Client: The target is the pyocin activator protein PrtN from Pseudomonadota: MSTPPDPTLAAALERELFARFGPLLGGDDLWGALGYPSMEAFRQALARNQLPVPVFPLPHRRGKFALVKDVAQWLAACRATATRPTPYSCLP

The starting antibody Fv, numbered sequentially along each chain, is: VH: EVQLVQSGAEVKKPGESLKISCKGSGYDFTSSSIGWVRQMPGKGLEWMGMIQPGNSFTRYSPSFQGQVTISADKSITTAYLQWSSLKASDTAMYYCAREGFFGPFGIMAPWGQGTLVTVSS VL: DIVMTQTPLSSPVTLGQPASISCRSSQSLLDALVQTLLSWLQQRPGQPPRLLIYKVSNRASGVPDRFSGSGAGTDFTLKISRVEAEDVGVYYCMQQTLDPSTFGGGTKVEIK

Predicted structure:
Amino acid sequence: MSTPPDPTLAAALERELFARFGPLLGGDDLWGALGYPSMEAFRQALARNQLPVPVFPLPHRRGKFALVKDVAQWLAACRATATRPTPYSCLP
Amino acid sequence: EVQLVQSGAEVKKPGESLKISCKGSGYDFTSSSIGWVRQMPGKGLEWMGMIQPGNSFTRYSPSFQGQVTISADKSITTAYLQWSSLKASDTAMYYCAREGFFGPFGIMAPWGQGTLVTVSS
Amino acid sequence: DIVMTQTPLSSPVTLGQPASISCRSSQSLLDALVQTLLSWLQQRPGQPPRLLIYKVSNRASGVPDRFSGSGAGTDFTLKISRVEAEDVGVYYCMQQTLDPSTFGGGTKVEIK
């Protein structure tokens, strides 16, 4: 069972991400925020339905997007479960 | 190789409009942001704002909000910086640079070669 | 806006000697994202800026190892272990941790 995210951290992360990106993350900042080492690694995880947040296309837009809110919640949860000193995160 | 190539130097009079360009090549233009930086003659660097070409999201420094317009045309991999009415105080060198936040490249690289804008009566 | 204060404004250095440039932010560059987007740029005369260091201490591709960055919180340092003639120019720190991005005022490195 994963540790629940800190609501204060999740809200702070959402606020910071929203100020920078608006409501959506895409492109290199999306796969980078999810901790993938490359766009190719992200595409493989997408094809295998192994992404940790919902990722979706938009009409008349190129590429895939995630909600900043969902990414912020996931990042807060990852930090909560990484209480042990380890180089690994809760990335897929 | 990733490159940003800017439009040529401009000599303008106060009150004229201007649109300068920054063309990216060697990477997926819609996967990264483009930032604009002003350097007044003999002065330091000032961040003006940025655009995410993939979704047209823009952010401006408060000092430049309402003073310029940043846009992009992803079909020709080009970002733009635009004034509706130039002032003599707009005389400066203007740079574009590719920006990231989470990506493995991080911060402002590469930079364009600069566009010198001279505004005088 | 975050003010980035660089010292010294000018650093004349004898060839082969070290140079050290300080950058201080008006508030901590640690935020909810727990990353510090502090960069160092080099601008040689008549050239565009060039990225040297990103995320406090990571050298950009092609940057010699005589350049190093360090610091945390509000205090950051760029060091050149042995200044070479090609290192002449103006050095800027830049933060992107907090919106809007801001630059330091610059430090001119020159050979005396």

Consultant: All structures and binding effects here are predicted rather than measured, and may be mistaken.

Client: Do VH S31I and VH P104Q reduce how well the binder holds the target?

Consultant: Yes, the predicted hold is greatly reduced. In the starting design, VH S31 makes a backbone-to-backbone hydrogen bond with target D28, and VH P104 rests against target W31. The variant has no reliable placement. Losing proline's rigidity or crowding the serine's site could be responsible.

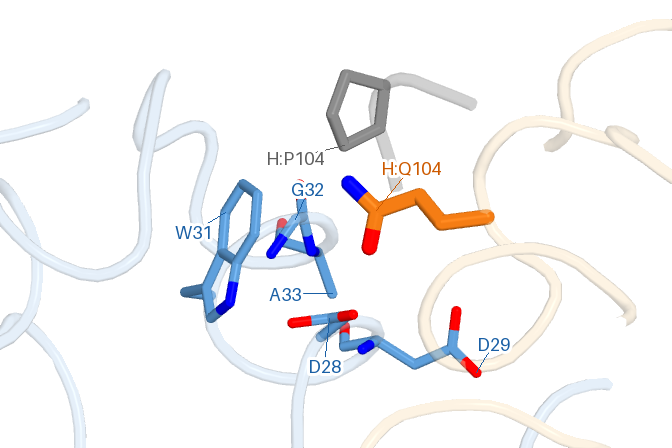
VH P104Q overlaid on the earlier pose near target D28, D29 and W31, with the old side chain gray, the new one orange and target residues blue. In every panel, a dashed line is a polar contact in that particular model; the description keeps to bonds found in a majority of the models.

Client: Does VH F101T with VL D31N improve or worsen binding?

Consultant: It worsens predicted binding. VH F101 lies against target R20 and F21, and its backbone bonds to target D29. VL D31N removes a negative charge near target E16, but any relief may be outweighed by losing the aromatic ring. The new contacts are uncertain.

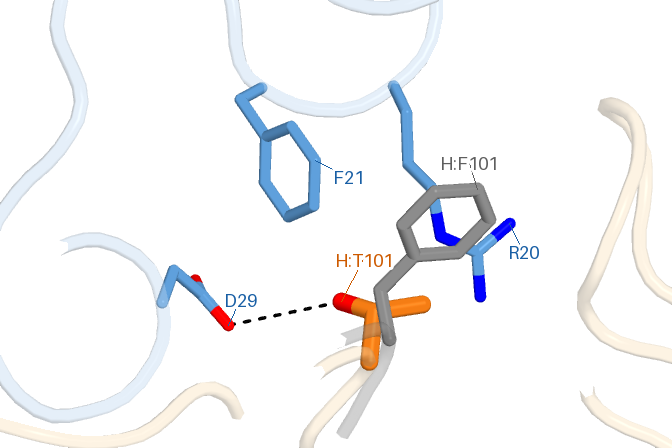
VH F101T with target R20, F21 and D29.

Client: I need a binder at least as good as the current lead. Does VL D31R with VL L98E clear that bar?

Consultant: It roughly matches it in the predictions, so the starting design stays. Arginine at VL 31 replaces a like-charge pairing with contact against target E16, and VH S31 gains contact with target G27. VL L98 only grazes target E16 and R20, and glutamate there finds no lasting partner. The apparently better charge match brings no net gain in this pairing.

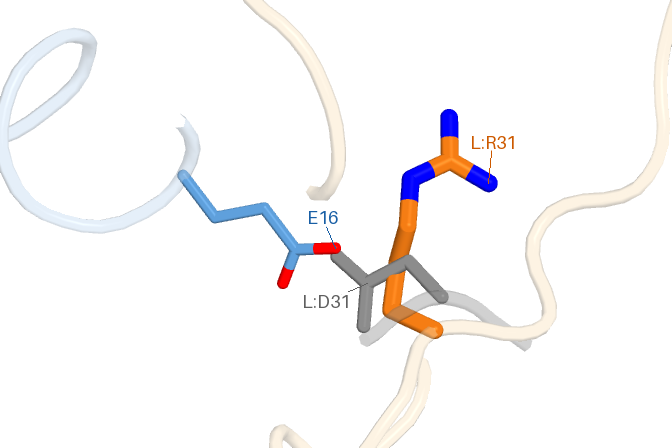
VL D31R beside target E16.

Client: Were the binder to carry VH G54S and VH F101N, how would it fare?

Consultant: Likely far worse than the current lead. VH G54 only brushes target R61, whereas VH F101 covers target R20 and F21. A small, polar asparagine probably replaces that ring poorly, though the variant's binding position is too uncertain to confirm this.

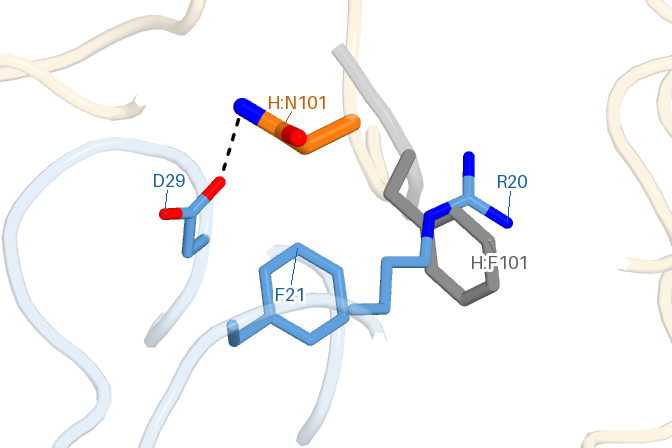
VH F101N with target R20, F21 and D29.

Client: Assess whether VH F105K with VL S101N damages binding.

Consultant: It doesn't; predicted binding improves, and this variant becomes the current lead. Neither position touches the target consistently before or after the changes, so the contacts don't explain the gain. Both changes carry forward.

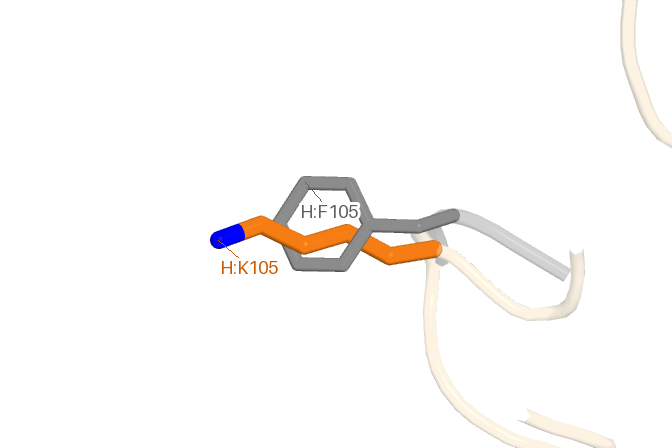
VH F105K, with no target residue close enough to draw.

Client: Do VH F101W and VH F102I loosen the hold on the target?

Consultant: Yes, the modelled hold is much weaker. Next to VH F101, the ring of VH F102 nestles among target L17, F21, D29, G32 and A33, and both residues bond to target D29 through their backbones. The variant finds no dependable fit, suggesting that this patch needs particular shapes as well as hydrophobicity.

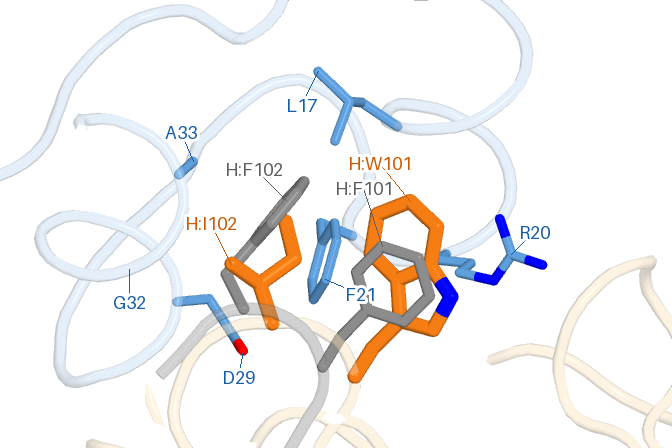
VH F101W and VH F102I with target L17, R20, F21, D29, G32 and A33.

Client: Can you tell me whether VH D28L with VH S31D improves or worsens binding?

Consultant: It is predicted to worsen it sharply. VH D28 forms a salt bridge with target R62, which leucine cannot make. VH S31D also puts a negative charge beside target D28. Both are plausible penalties, but the variant's own contacts are unresolved.

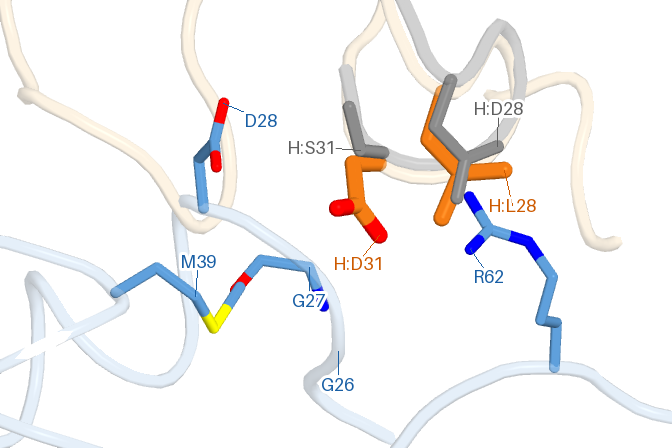
VH D28L and VH S31D overlaid on the earlier pose, near target G27, D28 and R62.

Client: Is a variant with VH G54S and VH F101T at least as good as the current lead?

Consultant: No, it is predicted to fall short. Serine at VH 54 gains contact with target F65. Threonine at VH 101 keeps the backbone bond to target D29 and still touches target F21, but no longer reaches target R20. That lost coverage may explain the decline.

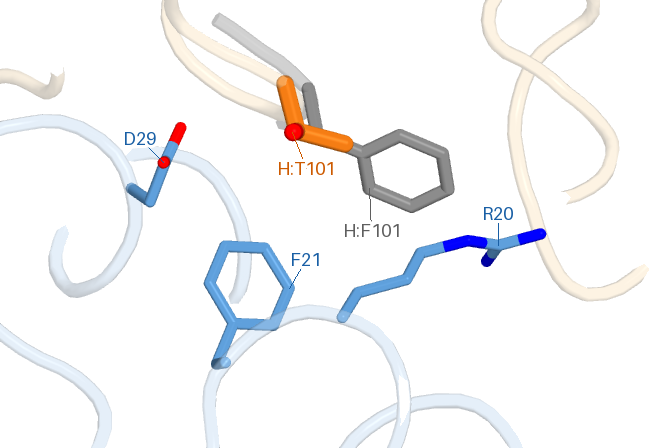
VH F101T beside target R20, F21 and D29.

Client: How would the binder fare with VH F102T and VL T97E?

Consultant: Likely far worse, with no trustworthy bound arrangement. VL T97 has only a glancing contact with target R20, while VH F102 fills the site between target L17, F21 and A33. I suspect threonine is too small and polar for that site, though the two changes aren't separated.

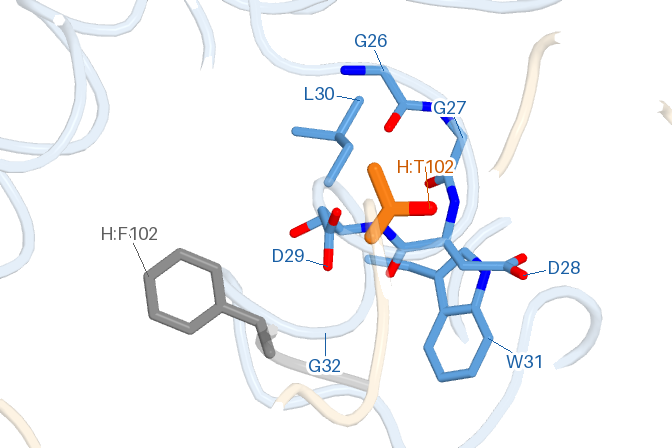
VH F102T overlaid on the earlier pose, near target D28, D29, W31 and G32.

Client: Assess whether VH Q52N with VL D99V harms binding.

Consultant: It doesn't; computed binding improves, and both changes enter the current lead. VL D99 hardly reaches target R20, whereas valine settles against target A19 and R20. Shortening VH Q52 gives up its contact with target F21 and its hydrogen bonds to the backbone of target R20 and F21.

Elsewhere, VH R59 trades a like-charge contact with target R20 for a hydrogen bond to the backbone of target A19, and VL A32 gains a backbone bond to target E16. Together, these gains may outweigh the lost contacts.

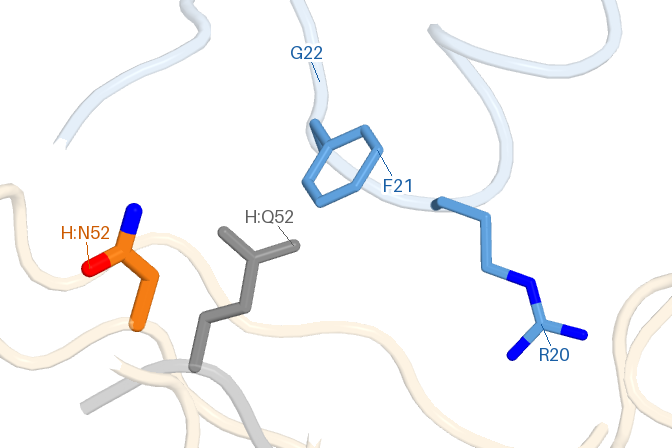
VH Q52N with target R20, F21 and G22.

Client: Do VH F57Y and VL V34D reduce the binder's hold?

Consultant: No, the predicted hold is about the same, and neither change is kept. Tyrosine at VH 57 lies against target F21 and G22 just as phenylalanine does. Aspartate at VL 34 turns a faint contact with target R79 into a salt bridge, but VL V99 loses touch with target A19. These effects may cancel.

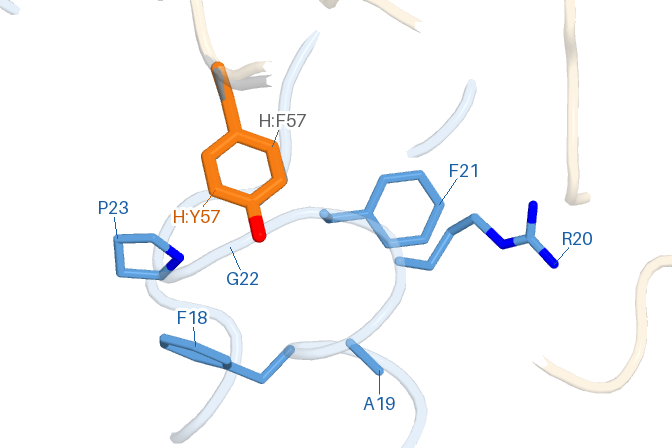
VH F57Y near target R20, F21, G22 and P23.

Client: Does VH F101I with VL N101S improve or worsen binding?

Consultant: It worsens modelled binding. Isoleucine at VH 101 retains the contacts with target R20, F21 and D29, and either residue at VL 101 hydrogen-bonds to target R20. The contacts therefore don't explain the loss, although a flat ring may fit more closely than a branched chain.

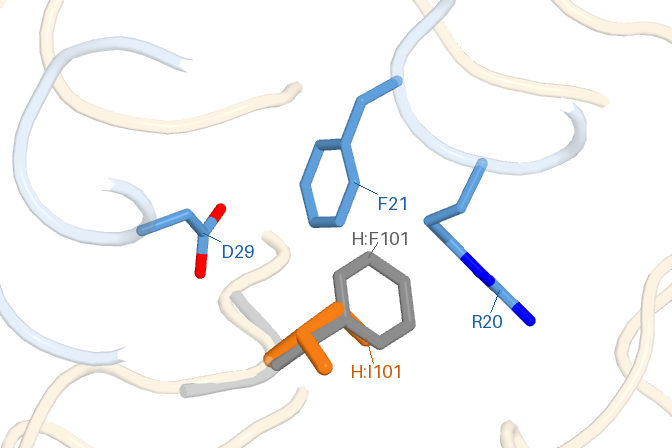
VH F101I with target R20, F21 and D29.

Client: Does a variant with VH N55M and VL V34W at least match the current lead?

Consultant: No, it is expected to fall short. VH N55 skims target L24, R61 and F65, and methionine sits more fully against L24 and F65. Tryptophan at VL 34 likewise makes fuller contact with target R79. The added contact doesn't account for the decline, but it shows that touching more of the target need not help.

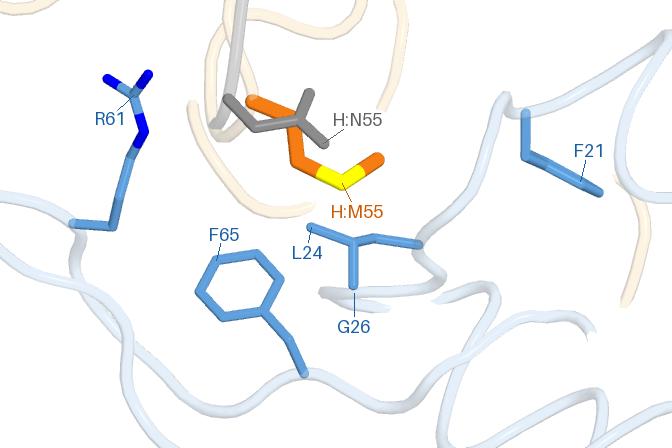
VH N55M near target L24, R61 and F65.

Client: Were the binder to carry VH N52Q and VL Q96R, how would it compare?

Consultant: Likely far better, and this variant becomes the current lead. Asparagine at VH 52 has no stable partner, while the longer glutamine again lies against target F21 and hydrogen-bonds to its backbone. VL 96 keeps its backbone bond to target R20. VH K105 also gains contact with target W31, and VL A32 with target A12. Glutamine's reach plausibly helps, but the arginine may contribute too.

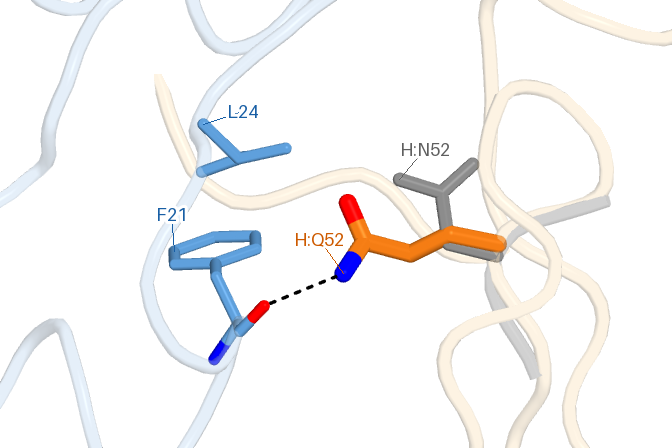
VH N52Q with target F21 and L24.

Client: Assess whether VH R59Y with VL N101Y damages binding.

Consultant: It does; predicted binding suffers. VH R59 rests on target A19 and hydrogen-bonds to the backbone of target F18 and A19, whereas tyrosine merely grazes A19. Tyrosine at VL 101 still bonds to target R20, and VL T97 gains a backbone bond to that residue. Losing arginine's hydrogen bonds seems the likelier cost.

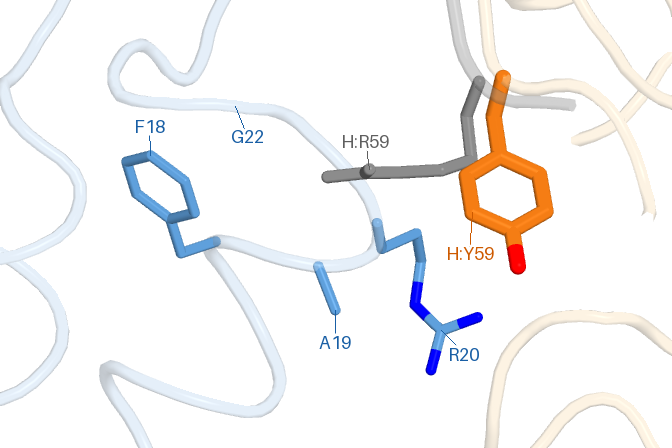
VH R59Y with target F18, A19, R20 and G22.

Client: Do VL A32N and VL V99W weaken the hold on the target?

Consultant: Yes, the computed hold is reduced. VL A32 fits against target A12 and L13, with backbone bonds to target E16 and R79. Asparagine touches target L9, L13 and E16 and bonds to E16, but loses A12 and R79. Tryptophan at VL 99 keeps valine's partners, target A19 and R20, and VL L33 gains contact with target L17. Larger side chains may sit less comfortably along this helix.

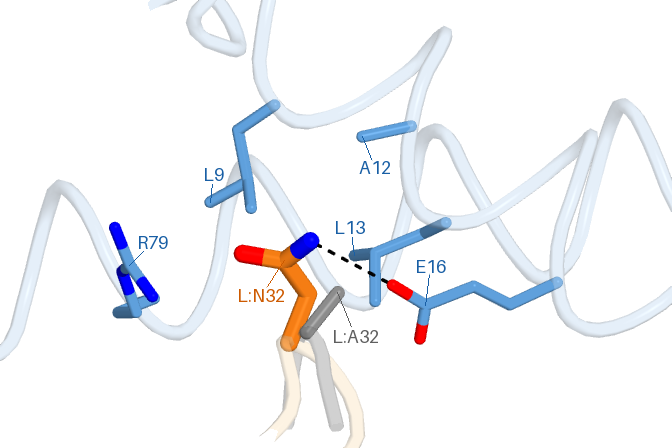
VL A32N with target L9, A12, L13, E16 and R79.

Client: Can you tell me whether VH D28E with VH R59W improves or worsens binding?

Consultant: It greatly worsens predicted binding. Glutamate at VH 28 preserves the salt bridge with target R62. Tryptophan at VH 59 still bonds to the backbone of target A19, but loses the close fit against it and the bond to target F18. VL A32 also loses its backbone bond to target R79. As with tyrosine, a ring seems a poor substitute for arginine, though the longer acid may share the blame.

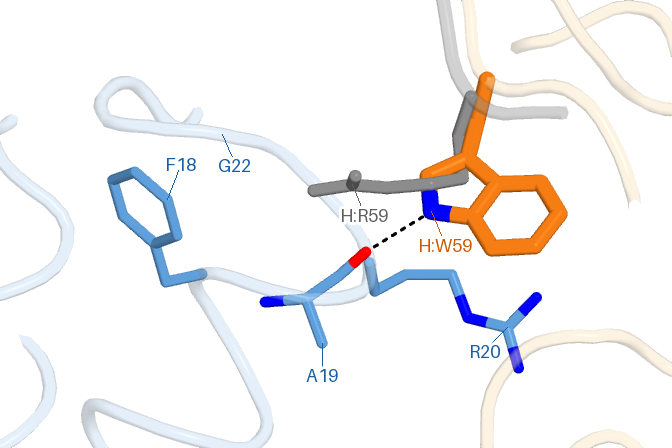
VH R59W with target F18, A19, R20 and G22.

Client: Which design is best overall?

Consultant: The current lead, which is predicted to bind far better than the start. It carries VH F105K, VL Q96R, VL D99V and VL S101N, with VH 52 back to its original glutamine.

Its sequence is: VH: EVQLVQSGAEVKKPGESLKISCKGSGYDFTSSSIGWVRQMPGKGLEWMGMIQPGNSFTRYSPSFQGQVTISADKSITTAYLQWSSLKASDTAMYYCAREGFFGPKGIMAPWGQGTLVTVSS VL: DIVMTQTPLSSPVTLGQPASISCRSSQSLLDALVQTLLSWLQQRPGQPPRLLIYKVSNRASGVPDRFSGSGAGTDFTLKISRVEAEDVGVYYCMQRTLVPNTFGGGTKVEIK

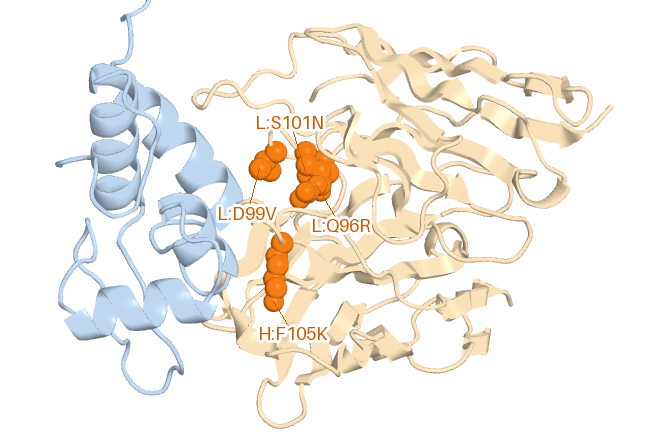
The whole final complex, with the target pale blue, the binder pale orange and side chains that differ from the start as orange spheres.

Client: What does this target want from a binder?

Consultant: The predictions favor phenylalanines at VH 101 and 102, covering the patch around target L17, R20 and F21 while their backbones bond to target D29. In the confidently modelled final complex, VH Q52 and an aromatic ring at VH 57 also meet target F21, and VH R59 donates hydrogen bonds to the backbone of target F18 and A19.

Around target R20, they favor a mix of polar and nonpolar partners: a salt bridge from VH E99, hydrogen bonds from VL N101 and the VL R96 backbone, and contact from VH M50 and VL V99. Target D28 takes hydrogen bonds from the small VH S31 and S32 and a salt bridge from VH K105, which joins VH P104 against target W31. An acid at VH 28 pairs with target R62, and the nonpolar VL A32 and L33 cover target L13.

The predictions disfavor variants that replace either central phenylalanine, put a ring at VH 59, put a branched or acidic residue at VH 31, or add bulk at VH 55 and VL 34, or at VL 32 and 99. Because the changes come in pairs, each single-position preference is an inference. Overall, the predictions favor a close fit and well-placed backbone hydrogen bonds over extra bulk or additional charge pairs at the rim.